# A helical minibinder for an Aip3p/Bud6 N-terminal domain

A lone tryptophan lay near one end of the site, a helical surface on an Aip3p/Bud6 N-terminal domain-containing protein from Agaricales. The binder had 63 residues. All structures and outcomes here came from a structural model and remain unverified predictions.

Target: MYSGYDTNPGGYDASPVTPSRSPSNSIGSQNSGGWNAPGYRASMPQGDVPNAVHKLLESTKRLQDILQEWSLGRADEVEVSDVYVQIGTEFNAIITAFAYHQIDLSDIHSVPQEMRTVLEQCLAEEPSPEALAQFMPELKTILIKLLRGLQTRQDTWQARTSMAASNSPRNSR

Starting binder: SFEEELARALASGSRQALRRFIEKFYDRFEALEEAGGGSEEAEEIAYLFVEALYEELRRGFSQ

Predicted structure:
Amino acid sequence: MYSGYDTNPGGYDASPVTPSRSPSNSIGSQNSGGWNAPGYRASMPQGDVPNAVHKLLESTKRLQDILQEWSLGRADEVEVSDVYVQIGTEFNAIITAFAYHQIDLSDIHSVPQEMRTVLEQCLAEEPSPEALAQFMPELKTILIKLLRGLQTRQDTWQARTSMAASNSPRNSR
Amino acid sequence: SFEEELARALASGSRQALRRFIEKFYDRFEALEEAGGGSEEAEEIAYLFVEALYEELRRGFSQ
Repeated sequence: MYSGYDTNPGGYDASPVTPSRSPSNSIGSQNSGGWNAPGYRASMPQGDVPNAVHKLLESTKRLQDILQEWSLGRADEVEVSDVYVQIGTEFNAIITAFAYHQIDLSDIHSVPQEMRTVLEQCLAEEPSPEALAQFMPELKTILIKLLRGLQTRQDTWQARTSMAASNSPRNSR
Repeated sequence: SFEEELARALASGSRQALRRFIEKFYDRFEALEEAGGGSEEAEEIAYLFVEALYEELRRGFSQ
């Protein structure tokens, strides 16, 4: 199969490539059709758990930084809310990335809602370091729940990723 | 102390040392949270625990 890059039907056809099946991206079309359109494969890694985790960790750290700026009057509630929205997007990406490896995260599915509740309570106060300090303990508890949930799946993910490099029986599902 | 144990685990570069720190303090963190939370000890442990978890995850998912 000529480099095996026979790409999915692409952005030239009216068919959106996003609903392509999660199976192999070898869909029998050539480059002329935009299959496996370069942007799709490069910008949308499937099951890329390290990248998804890294982005979420960075955004949760940014949430703490932007809350500090809010408490000092250097950022408004919209800036905090924008970071929270990004966390929600990245959390969904983590769910998807782990699901590609058949790893369930149901014990932390509530984390974005718990964060939202605490953030709404915090931002209802006048901005001050004292107001932030009142809610930061609960926010850290929620962060620990999130981070611990990811940490306990690390070994499972690592085992499946290292076994995927070998011709293991796991291919027989 | 908690800070000294975390600093040694971080300085070691060992994920195993960092994991031992995390497991040692996870049970204590849960117990303090169930006891009502909000104590200065609980807040200090939560802060250190978050730092340790961030680093453990960064190291564990970097390669």

Each round made several replacements in the working design, the best so far, so none could be judged alone. Residues belong to the binder unless marked as the target's.

Round 1. Replacing F with Y at position 29, Y with F at 54 and F with Y at 61 was predicted to reduce affinity sharply. The binder changed pose. Y54 had hydrogen-bonded to target T60 and Q64, whereas F54, lacking the hydroxyl, lay against target V49, P50 and V53, where F61 had been. Y61 rested only on target W157, and Y29 left target I144.

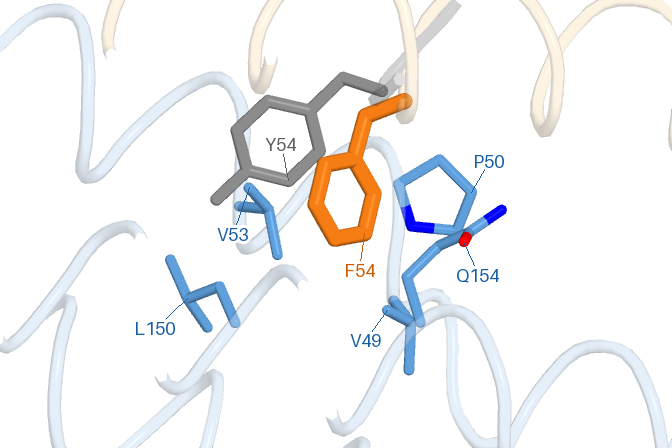
Y to F at position 54 near target V49, P50 and V53, with the old binder laid onto the new pose (old side chain gray, new orange, target blue). Here and below, any dashes link polar atoms that lie close in one sampled model; the text counts only contacts that most of the models share.

Round 2. Swapping R to T at position 19, Y to V at 54, E to H at 56 and L to Q at 57 left a much weaker predicted binder. The model could not place it reliably. L57 had nestled among target L57, L147 and L150, nonpolar surroundings that probably suited glutamine poorly.

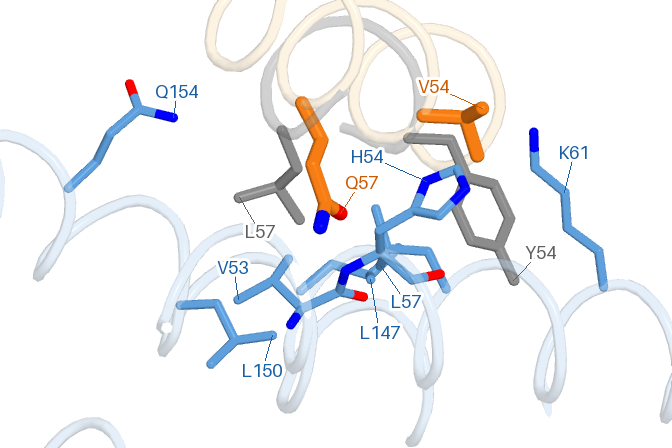
Y to V at position 54 and L to Q at 57, overlaid on the earlier pose near target L57, K61 and L147.

Round 3. With Y to Q at position 47, L to V at 53, L to K at 57 and F to V at 61, the variant was computed to fall far behind. Again no dependable pose emerged. Two hydrophobic side chains shrank and a charge replaced the leucine at 57, plausibly undermining the nonpolar center of the interface.

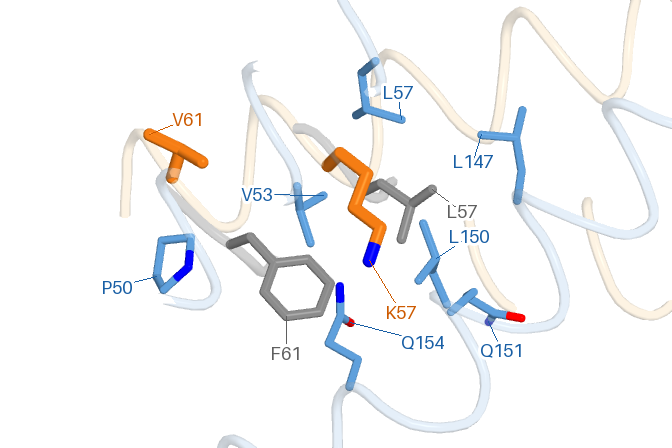
F to V at position 61 and L to K at 57, overlaid on the earlier pose near target V53, L147 and L150.

Round 4. Predicted affinity after L to M at position 53, E to S at 56 and F to T at 61 was reduced. M53 still covered target L147. T61 met target P50 and V53 but lost the ring's contacts with target V49, F98, Q154 and W157, suggesting that it was too small for this patch.

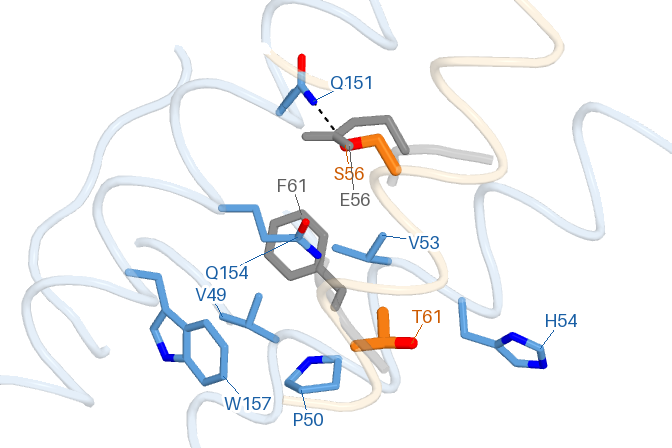
F to T at position 61 and E to S at 56, with target P50, V53, Q154 and W157.

Round 5. Replacing A with E at position 31, A with Y at 46, Y with R at 54 and G with A at 60 was predicted to enhance affinity greatly. Y46 covered target K140 and I144, where alanine had only grazed the latter. R54 retained the hydrogen bond to target T60, A60 settled against target Q154, and E43 gained a salt bridge to target K140. E31 made no lasting contact. The added packing and charge pairing may have contributed, and this became the working design.

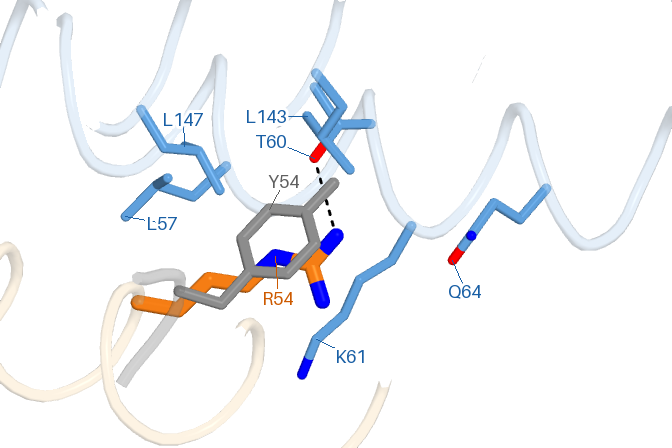
Y to R at position 54, with target T60, K61 and Q64.

Round 6. Swapping F to Y at position 2, E to H at 33 and R to Y at 58 gave a weaker predicted binder. Y58 gained packing and a backbone hydrogen bond with target H54, while R19 slipped off target Q151. Positions 2 and 33 stayed clear of the target, and the contacts did not readily explain the decline.

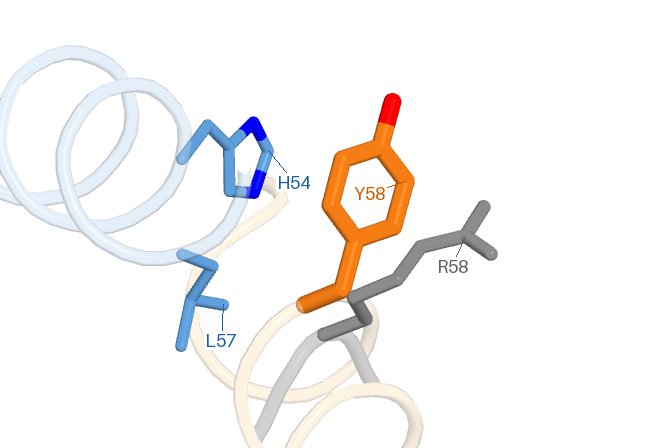
R to Y at position 58, with target H54 and L57.

Round 7. With Y to K at position 26, E to T at 43, S to T at 62 and Q to M at 63, the variant came out far behind in the model. K26 brought a positive charge close to target R148, and T43 gave up the salt bridge to target K140. These electrostatic costs probably outweighed M63's new contact with target P50.

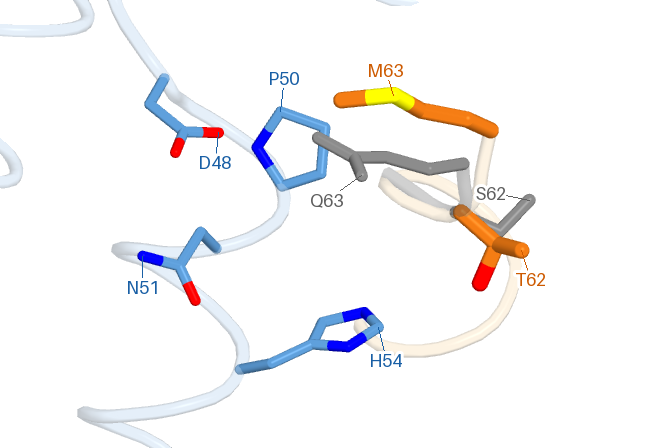
Q to M at position 63 and S to T at 62, with target P50 and H54.

Round 8. Computed affinity after E to G at position 43, E to Q at 56, R to K at 58 and F to A at 61 was greatly reduced. The pose became uncertain. The carboxylates that had engaged target K140, Q151 and Q154 were gone, as was the ring against target W157, and any of these losses could have mattered.

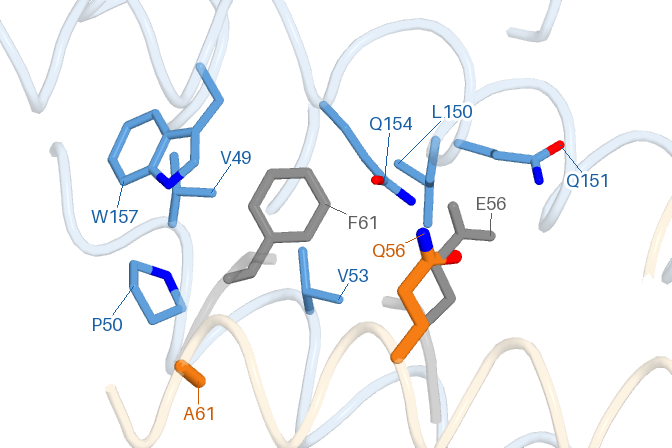
F to A at position 61 and E to Q at 56, overlaid on the earlier pose near target V53, Q154 and W157.

Round 9. Replacing R with E at position 19, Y with D at 46 and F with I at 49 was predicted to lower affinity steeply. I49 still met target I144, but D46 did not, and the bridge from E43 to target K140 disappeared. E19 lost the hydrogen bond to target Q154. A short acid seemed a poor substitute for the ring at 46.

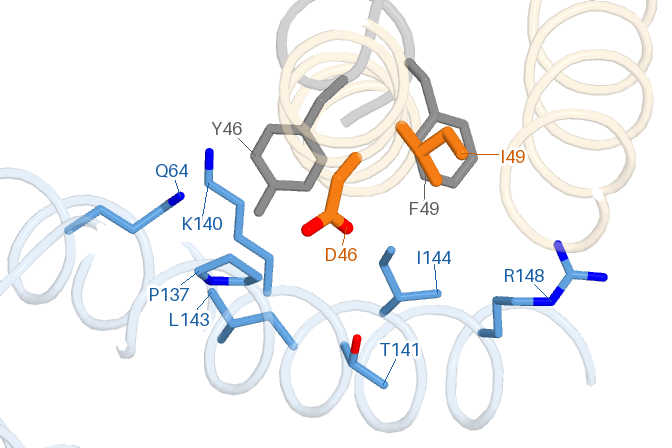
Y to D at position 46 and F to I at 49, with target K140 and I144.

Round 10. Swapping Y to F at position 26, Y to M at 46 and R to W at 58 left a weaker predicted binder. W58 lay against target H54, L57 and E58, but F26 and M46 both lost target I144. Since V50 and L53 picked up that residue, the contacts offered only a partial explanation.

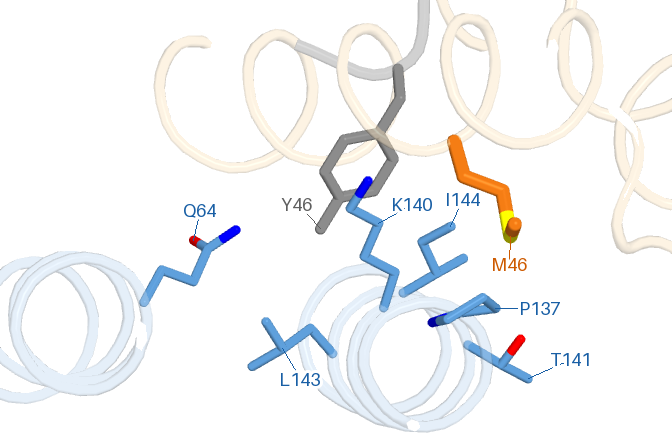
Y to M at position 46, with target P137, K140 and I144.

Round 11. With R to I at position 19, E to L at 23, Y to T at 47 and E to Y at 56, the variant was computed to trail the working design. L23 could not form the salt bridge to target R148, and I19 and Y56 leaned on target Q151 without the former hydrogen bonds. T47's new hydrogen bond to target K140 apparently did not compensate.

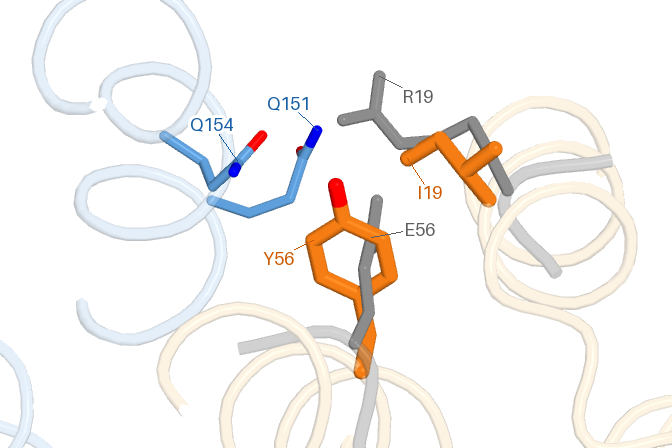
E to Y at position 56 and R to I at 19, with target Q151 and Q154.

Round 12. Predicted affinity after E to R at position 43, E to K at 56 and L to Y at 57 was much reduced. No convincing pose was found. R43 presumably faced repulsion from target K140, and tyrosine may have been too bulky or polar for the leucine's place.

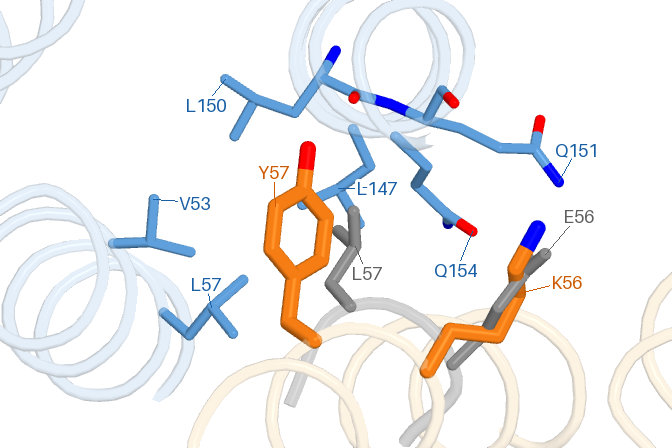
L to Y at position 57 and E to K at 56, overlaid on the earlier pose near target L147, L150 and Q154.

Round 13. Replacing R with T at position 19, R with V at 58 and Q with I at 63 was predicted to leave affinity about the same. T19 lost touch with the target, while I63 reached target T161 and F61 added target L150 and R153. Either R19 was dispensable or these gains offset its loss. The working design was kept.

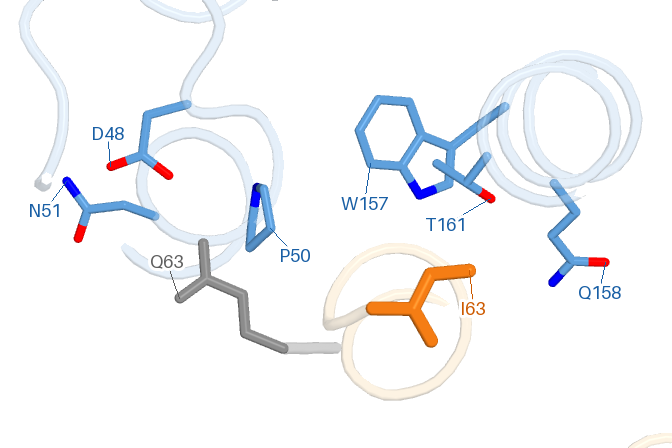
Q to I at position 63, with target P50, W157 and T161.

Round 14. Swapping E to V at position 23, Y to W at 26, R to V at 54 and Q to F at 63 gave a far weaker predicted binder. W26 preserved the tyrosine's contacts, and F63 only brushed the target. The salt bridge from 23 to target R148 and the hydrogen bond from 54 to target T60 both vanished, the likelier causes.

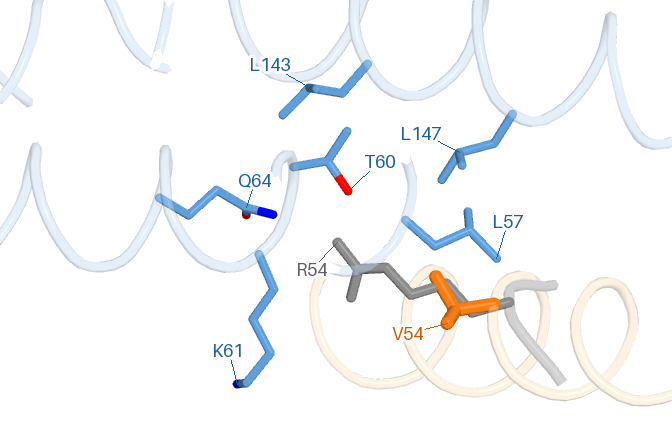
R to V at position 54, with target L57, T60 and K61.

Round 15. With I to V at position 22, F to M at 25 and R to Y at 58, the variant came out ahead in the model. Y58 again packed on target H54 and hydrogen-bonded to it through the backbone. V22 only skimmed the target, and M25 made no steady contact. Given round 6, the accompanying replacements evidently mattered, perhaps through the binder's own packing. This became the working design.

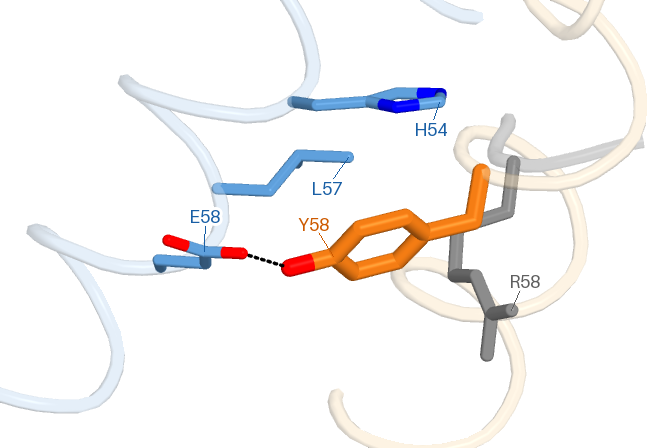
R to Y at position 58, with target H54, L57 and E58.

Round 16. Computed affinity after E to R at position 3, Y to D at 47 and V to I at 50 was essentially unchanged. Positions 3 and 47 had no steady target contact before or after. The larger I50 packed against target L143 and L147 without evident benefit, and the working design stayed.

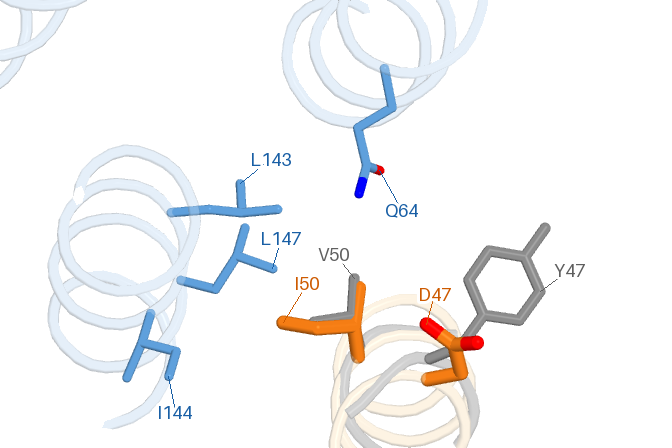
V to I at position 50 and Y to D at 47, with target L143, I144 and L147.

The best design was that of round 15, which also carried the replacements of round 5. Its interface was confidently modelled, and its predicted affinity far exceeded the start's.

Final binder: SFEEELARALASGSRQALRRFVEKMYDRFEELEEAGGGSEEAEEIYYLFVEALREELYRAFSQ

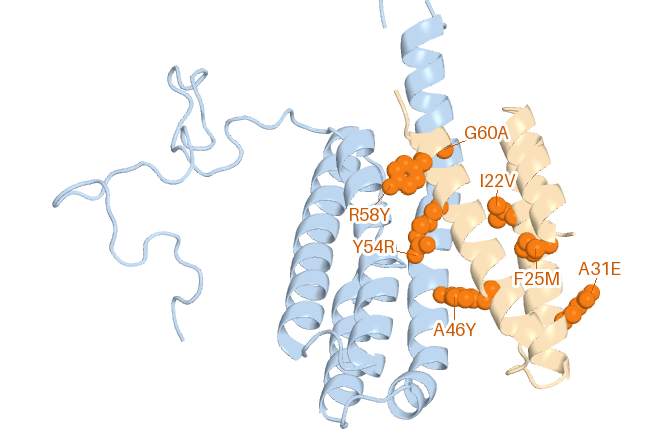
The final complex, with the target pale blue, the binder pale orange and side chains differing from the start as orange spheres.

The predictions favored a hydrophobic core: L53 on target L147, L57 among the target's leucines, and F61 between target V49, V53, F98 and W157. Aromatic rings at 26 and 46 covered target R148, K140 and I144. Around these, the model favored acids at 23 and 43 opposite target R148 and K140, glutamate at 56 for target Q151 and Q154, and a long hydrogen-bonding side chain at 54 for target T60 and Q64. Tyrosine at 58 suited target H54 but did not guarantee a gain, and positions 47 and 63 appeared tolerant. With the caution that no replacement was tested alone, the predictions argued against polar or bulky residues at 57, small ones at 61, purely nonpolar ones at 54, and positive charges facing target K140 or R148.